# Changing a minibinder against a Staphylococcaceae isochorismatase-like protein

The target is an isochorismatase-like domain-containing protein from Staphylococcaceae.

Target sequence: MLIAIDLQNDIFDENGTGYAESTKEVRDGIEARIRQAIDEGESVLYTRNLYPEFEQEKRSLESIRFDEEIFPQFRQLLEDHGDEYVKTFYGIPPEEARKIQKKYGDEVETNRTVEFVGAETNVCVLANIMVIQNIFPQADITLNKDLSASTDRALHDKTIDVLSNMNVFIIGKGGK

Starting binder: SLFNFDSDSAPLYLEQPRGMDPFQALRLLRFITRIIEAGGPLTDAERANLEAAGDDAIDVLDGSDPEAIRAIEDFRRAL

This is the structural model for those sequences.
Amino acid sequence: MLIAIDLQNDIFDENGTGYAESTKEVRDGIEARIRQAIDEGESVLYTRNLYPEFEQEKRSLESIRFDEEIFPQFRQLLEDHGDEYVKTFYGIPPEEARKIQKKYGDEVETNRTVEFVGAETNVCVLANIMVIQNIFPQADITLNKDLSASTDRALHDKTIDVLSNMNVFIIGKGGK
Amino acid sequence: SLFNFDSDSAPLYLEQPRGMDPFQALRLLRFITRIIEAGGPLTDAERANLEAAGDDAIDVLDGSDPEAIRAIEDFRRAL
Repeated sequence: MLIAIDLQNDIFDENGTGYAESTKEVRDGIEARIRQAIDEGESVLYTRNLYPEFEQEKRSLESIRFDEEIFPQFRQLLEDHGDEYVKTFYGIPPEEARKIQKKYGDEVETNRTVEFVGAETNVCVLANIMVIQNIFPQADITLNKDLSASTDRALHDKTIDVLSNMNVFIIGKGGK
Repeated sequence: SLFNFDSDSAPLYLEQPRGMDPFQALRLLRFITRIIEAGGPLTDAERANLEAAGDDAIDVLDGSDPEAIRAIEDFRRAL
């Protein structure tokens, strides 16, 4: 199972409100990983973060809608092959998490690997790893640190350290 | 496969937990064993990393725990 977190214009597009320059380093690897999951028949889940009503009163609707769109590099892959879960805060809400648990519970019992990709490592990626651990406590949760982005490299690195001590298997390039 | 999505790039490595305890070591050893048993293509460098991580996990395990003994046997059989 592959879970892609918030692959949206907000953080991936240079005109997005939350743009992280580090997404340039990870986006091609994330695309390749999604394509591999599709080719192998691996389940692909993804989140879409929507702005709550109180933010819509402070910003233009055009800017909000742009930020909420899936980044063009991932859009066709995720819309054609992925299972979408909507959130308005950092974590997937309990009602949506229960839908995931019911739909994918038998798959995760058979194939225990659940991999995360996306952004931000120290925010929504962290939060949703915790959500998935609660609904799938036997899952082998994995994070490729080179397929996760953040606006803050120091917080990214600290979050990787925290996750490694919370039963998350960390992989990456540049090891031995 | 987790380790095979980008075969044209540098090898992927598994990172060990800082200050690994026996519970984390057991989970790590079982995870490594599943990767090896899946039989997907691994580079020599990726295989060496998994074997070294498995040996480090064994050093932390309680040698009297029946689950640890079985996990060690399963790992060595998979090599």

Every structure and binding outcome here is a computational prediction, and nothing has been measured.

## Step 1: Glu15Pro

The first change puts proline in place of Glu15, in the binder's long N-terminal loop. The glutamate forms a salt bridge with target Lys145 and rests against target Ile170, with which it shares a backbone hydrogen bond.

Predicted binding is much weaker, and the change is dropped. The binder no longer has a reliable placement on the target. Proline has no charge or backbone NH and restricts the chain's shape, so it probably disrupts both the salt bridge and the backbone pairing.

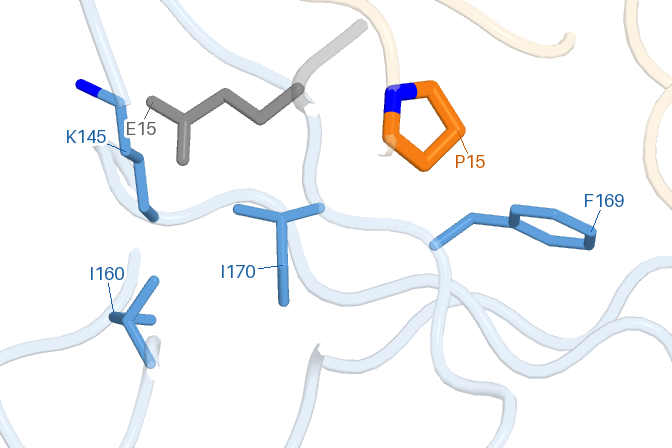
Glu15Pro, with the old side chain in gray, the new one in orange, and target Lys145, Ile160, Phe169 and Ile170 in blue. Only one of the repeated predictions is pictured each time, with dashes for its possible hydrogen bonds; the text counts only contacts that most of the models share.

## Step 2: Leu2Pro

Leu2, near the start of the same loop, touches target Glu115, Thr142 and Ile171. It becomes proline.

The modelled interface improves, making this the best design so far. Pro2 sits against target Thr113 and Ile171, while binder Ala10 and Leu12 pick up target Lys173 and Ile171, respectively. Proline may steady the end of the chain while still offering a nonpolar surface.

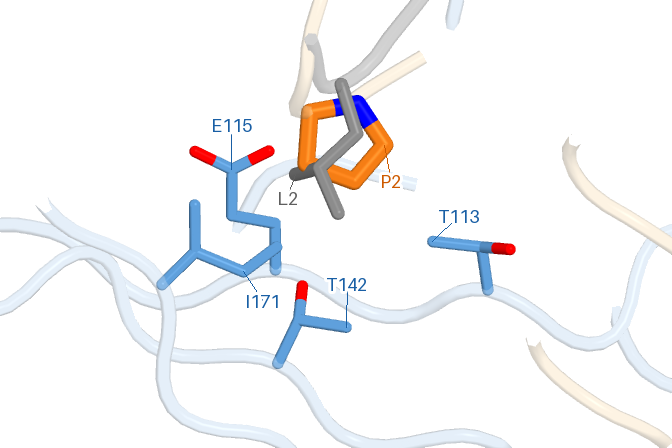
Leu2Pro beside target Thr113, Glu115, Thr142 and Ile171.

## Step 3: Phe5Tyr/Phe31Tyr

Two binder rings each gain a hydroxyl. Phe5, in the loop, lies against target Arg33, Gln36 and Leu147. Phe31, in the first helix, meets target Asp140, Thr142 and Phe169.

The result is a better predicted binder, and both changes are carried forward. Tyr5 keeps those neighbors and also reaches Gly29 and Ala32 on a target helix. Tyr31 stays against Asp140 and Phe169 and now hydrogen-bonds to Thr142. Tyrosine plausibly suits these partly polar surfaces, though neither change can be credited on its own.

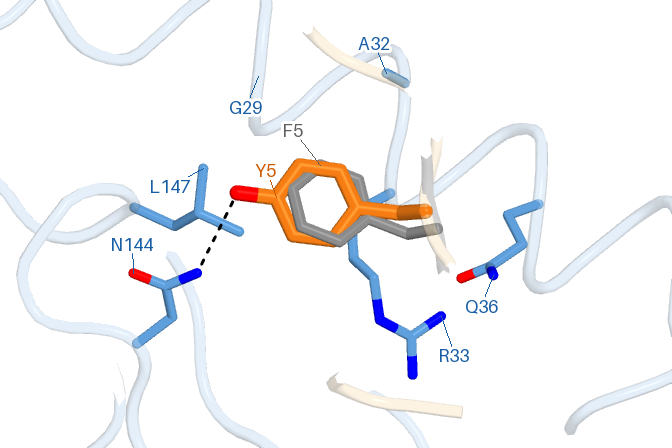
Phe5Tyr among target Gly29, Ala32, Arg33, Gln36, Asn144 and Leu147.

## Step 4: Leu12His

Histidine replaces Leu12, a binder loop residue that leans on target Gly172 and Lys173.

This is predicted to be very harmful, so leucine stays. No dependable bound arrangement emerges from which to read new contacts. A polar, flat ring may be a poor substitute for an aliphatic side chain where the loop runs close to the target.

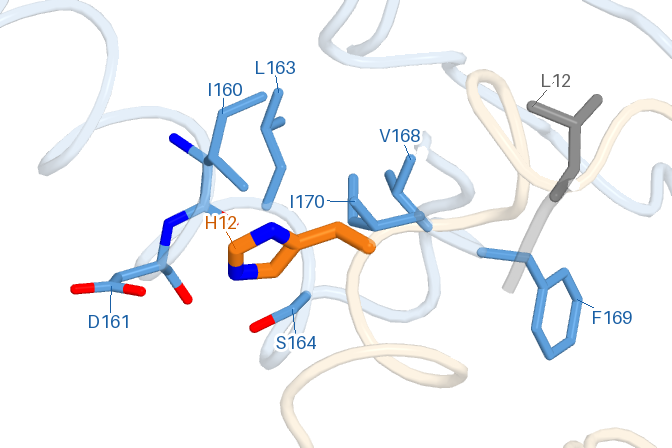
Leu12His, with the variant laid onto the earlier design's pose and target residues including Ile160, Asp161, Ser164 and Phe169 drawn.

## Step 5: Tyr13Trp

Binder Tyr13 pairs its backbone with that of target Gly172 and lies against Gly174. Here it becomes the larger tryptophan.

The modelled interface deteriorates sharply, and the change is set aside. Yet Trp13 keeps the same local contacts. Elsewhere, binder Pro2 loses target Glu115 and binder Leu12 loses Gly172, while binder Asp8 and Arg27 gain contacts. The bulkier ring may shift the loop, but the contacts do not explain so large a drop.

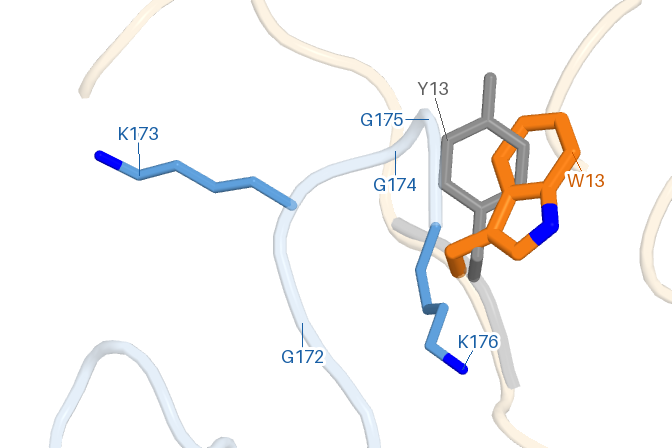
Tyr13Trp along the target stretch from Gly172 to Lys176.

## Step 6: Tyr13Gln/Phe23Tyr

Tyr13, alongside target Gly172 and Gly174, now becomes glutamine. At the same time, tyrosine replaces Phe23, a residue in the binder's first helix that only grazes target Asn167.

Predicted binding is about the same, and neither change is kept. Gln13 preserves the backbone bond and the Gly174 contact, and Tyr23 remains at the fringe. Unless the two effects cancel, position 13 seems able to do without a ring.

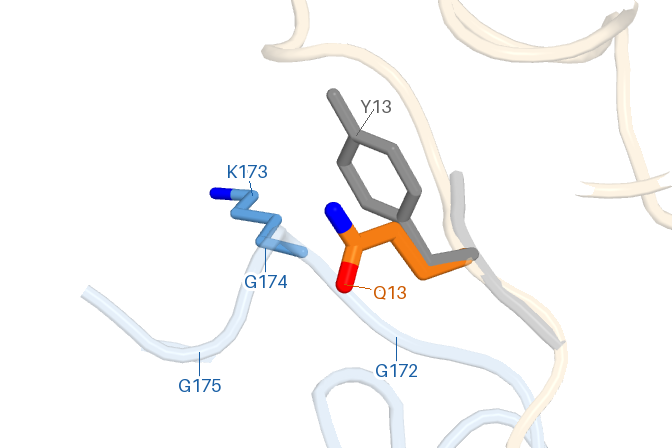
Tyr13Gln next to target Gly172, Lys173, Gly174 and Gly175.

## Step 7: Ser7Met

Ser7, in the binder's loop, has no lasting contact with the target. It is changed to methionine.

The swap is predicted to be harmless but brings no gain, so serine remains. Met7 finds no steady partner either, which probably leaves its extra hydrophobic surface unused.

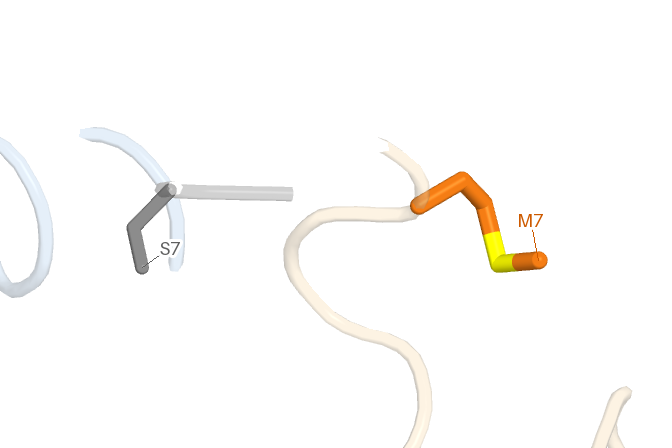
Ser7Met, with the old binder laid onto the new pose and no target residue close enough to draw.

## Step 8: Ile36Leu

Leucine replaces its isomer Ile36, which belongs to the binder's first helix and makes no consistent target contact.

The modelled interface is essentially unchanged, and isoleucine is retained. Leu36 also stays clear of the target, so this conservative swap likely has little to act on.

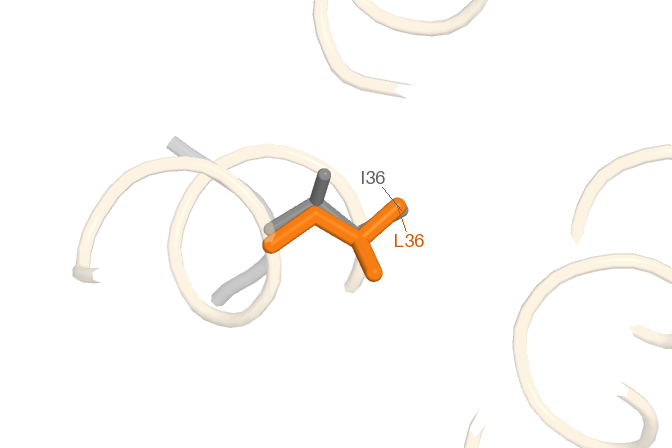
Ile36Leu, with no target residue near enough to be shown.

## Step 9: Tyr13Val

Small, branched valine takes the place of Tyr13, with its backbone bond to target Gly172 and its contact with Gly174.

The variant is neither a better nor a poorer predicted binder, and it is not adopted. Val13 gives up Gly174 but holds the bond to Gly172. This suggests that the backbone pairing matters more here than covering the glycine.

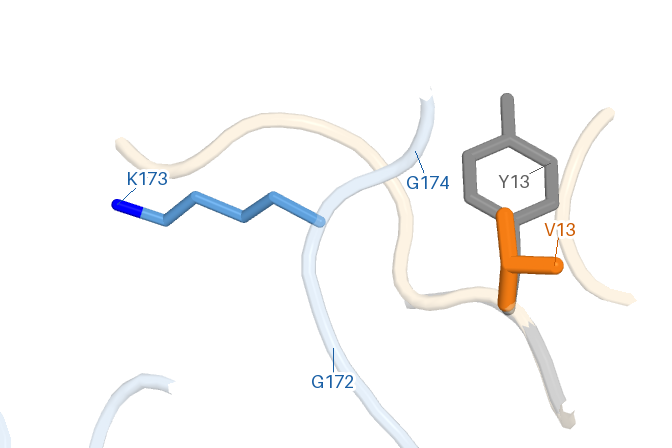
Tyr13Val near target Gly172, Lys173 and Gly174.

## Step 10: Ala10Glu

Ala10, in the binder's loop, touches target Lys173. Glutamate brings a negative charge to that spot.

Predicted binding holds level, so alanine stays. Glu10 rests against the lysine without forming a salt bridge. Opposite charges on flexible side chains often gain little from being neighbors when water competes for both, which may be the case here.

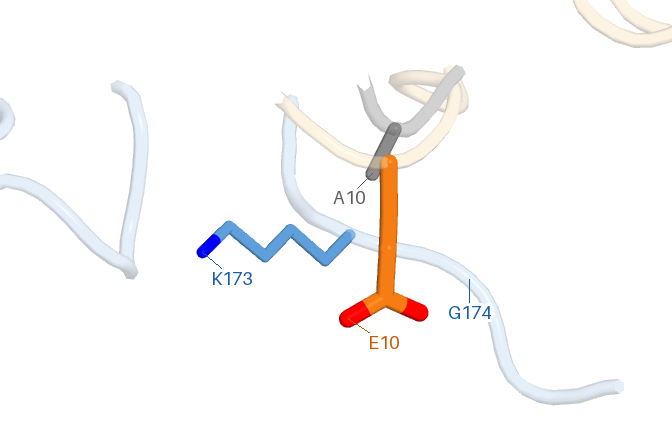
Ala10Glu beside target Lys173 and Gly174.

## Step 11: Leu28Met

Leu28, on the binder's first helix, presses against Phe169 in a target strand. It becomes methionine.

Predicted binding is stronger, and this becomes the best design so far. Met28 still contacts Phe169, and the gains appear in the binder's loop: the Ser1 backbone hydrogen-bonds to target Arg33, Asp6 meets target Ala32, and Ser9 hydrogen-bonds to target Lys173. Flexible, sulfur-containing methionine often fits well against aromatic rings and may let the binder settle differently, though the link to those distant gains is uncertain.

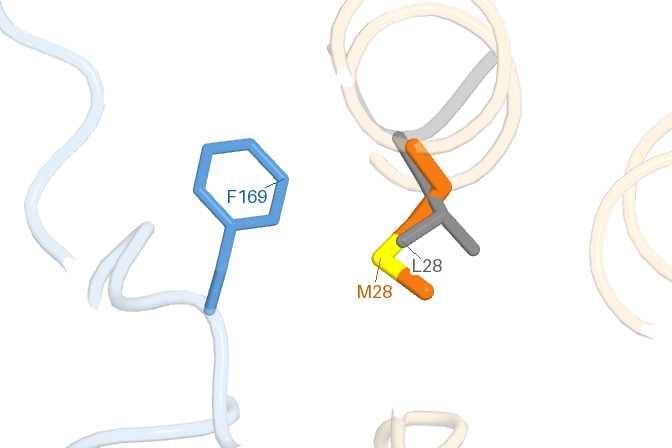
Leu28Met against target Phe169.

## Step 12: Tyr13Phe

In the updated binder, Tyr13 bonds to the backbone of target Gly172 and covers Gly174 and Gly175. Phenylalanine removes just its hydroxyl.

This makes a poorer predicted binder, and tyrosine is kept. Phe13 has the same partners, but binder Ser1 loses its bonds to target Arg33 and Glu40, and binder Asp6 leaves Ala32. Binder Pro17 and Gln24 gain contacts with target Asn165. Since valine is tolerated without a hydroxyl, that group alone is an unlikely explanation. Large, more hydrophobic rings may favor a different lie of the loop.

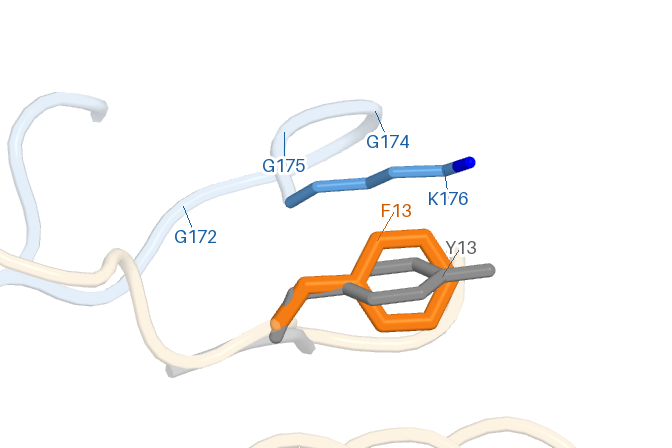
Tyr13Phe with target Gly172, Gly174, Gly175 and Lys176.

## Step 13: Tyr31Asn

Binder Tyr31 lies against target Asp140 and Phe169 and hydrogen-bonds to Thr142. It is replaced by the much shorter asparagine.

Predicted binding is far weaker, and the change is discarded. The binder cannot be placed on the target with any certainty. Asparagine can form hydrogen bonds, but it probably lacks both the reach to Thr142 and the broad surface to cover Phe169.

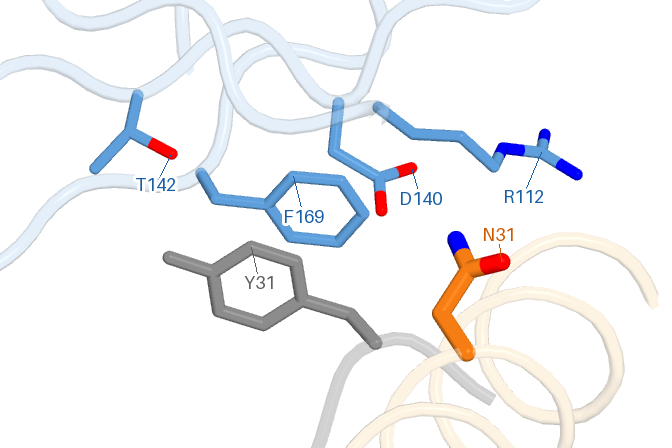
Tyr31Asn, with the variant laid onto the earlier design's pose, near target Arg112, Asp140, Thr142 and Phe169.

## Step 14: Phe3Ile

Phe3, early in the binder's loop, rests on target Ile171. Isoleucine keeps the position hydrophobic while removing the ring.

The change is predicted to be strongly harmful and is not kept. Ile3 still touches Ile171, and binder Pro17 gains target Ser164. However, binder Ser1 loses its bonds to target Arg33 and Glu40, and binder Pro2 loses Glu115. The ring may help position the whole N-terminus in a way a branched side chain cannot.

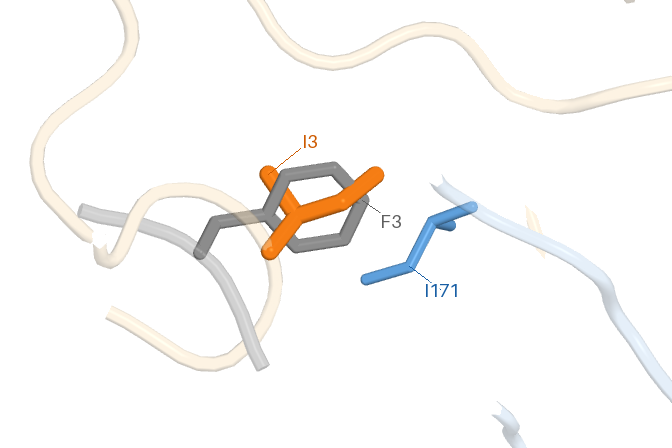
Phe3Ile against target Ile171.

## Step 15: Arg18Leu

Arg18, late in the binder's loop, forms a salt bridge with Asp161 on a target helix. It becomes uncharged leucine.

Little changes in predicted binding, and arginine stays. Leu18 merely brushes target Asn165, while binder Pro11 gains a backbone bond to target Gly174 amid other shifts in the loop. Either the salt bridge contributes little or these shifts make up for it.

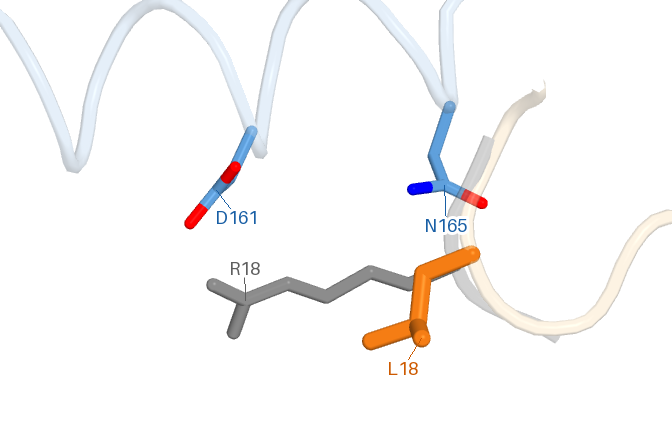
Arg18Leu near target Asp161 and Asn165.

## Step 16: Tyr31His

Histidine offers a smaller ring in place of Tyr31, the binder residue that spans target Asp140, Thr142 and Phe169.

The modelled interface deteriorates, so tyrosine remains. His31 touches Asp140 and Phe169 and hydrogen-bonds to Asp140, but the bond to Thr142 is gone. Binder Ser9 and Ala10 also let go of target Lys173. The loss is milder than with asparagine, consistent with a smaller ring preserving part of the packing.

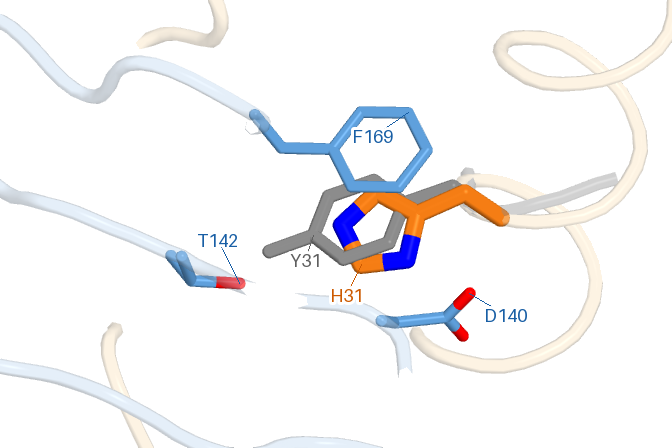
Tyr31His among target Asp140, Thr142 and Phe169.

## Step 17: Leu12Val

Binder Leu12, lying against target Gly172 and Lys173, is shortened to valine.

Predicted binding is much as before, and the change is not taken up. Val12 touches target Ile171 and Gly172, with some contacts traded elsewhere in the loop. Set beside the histidine result, this suggests that a smaller side chain is acceptable here if it stays aliphatic.

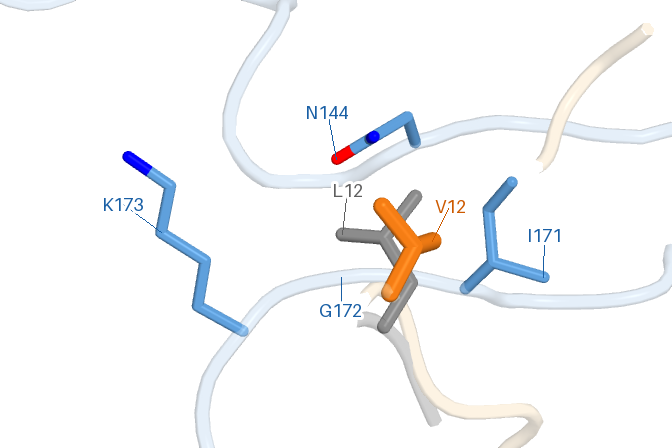
Leu12Val with target Asn144, Ile171, Gly172 and Lys173.

## The final design and what this target wants

The best design overall comes from step 11 and carries Leu2Pro/Phe5Tyr/Leu28Met/Phe31Tyr. Its predicted binding is far stronger than that of the starting binder, and its interface is modelled with confidence.

Final binder: SPFNYDSDSAPLYLEQPRGMDPFQALRMLRYITRIIEAGGPLTDAERANLEAAGDDAIDVLDGSDPEAIRAIEDFRRAL

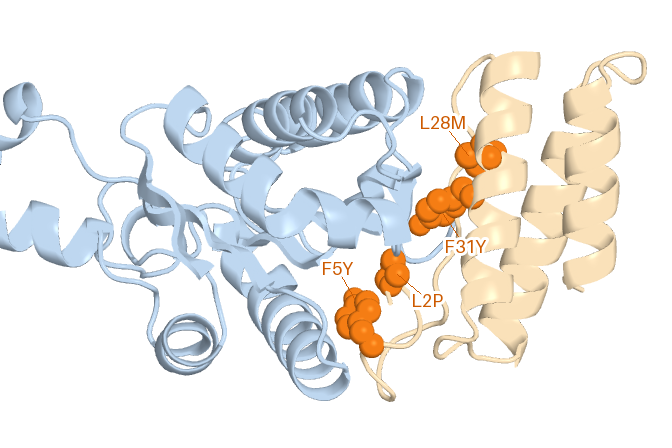
The whole final complex, with the target in pale blue, the binder in pale orange, and side chains that differ from the start as orange spheres.

The predictions favor a binder loop that pairs its backbone with target Ile170 and Gly172, through binder positions 15 and 13. Glutamate at 15 adds a salt bridge to target Lys145, and proline there is to be avoided. Position 13 accepts tyrosine, valine and apparently glutamine, but fares worse with phenylalanine and much worse with tryptophan. Position 12 suits leucine or valine rather than histidine.

At the binder's N-terminus, the predictions favor proline at 2 and phenylalanine over isoleucine at 3, against target Ile171. On the first helix, they favor covering target Phe169 with methionine at 28 and a full-sized aromatic ring at 31, where histidine and especially asparagine fall short. Tyrosines at 5 and 31 are favored as a pair, the first against the target helix around Arg33 and the second bonded to target Thr142.

The changes tried at binder positions 7, 10, 18, 23 and 36 make little predicted difference, even when they add a complementary charge or remove a salt bridge. The modelled interface appears to depend more on keeping the loop's backbone paired and the aromatic side chains well seated.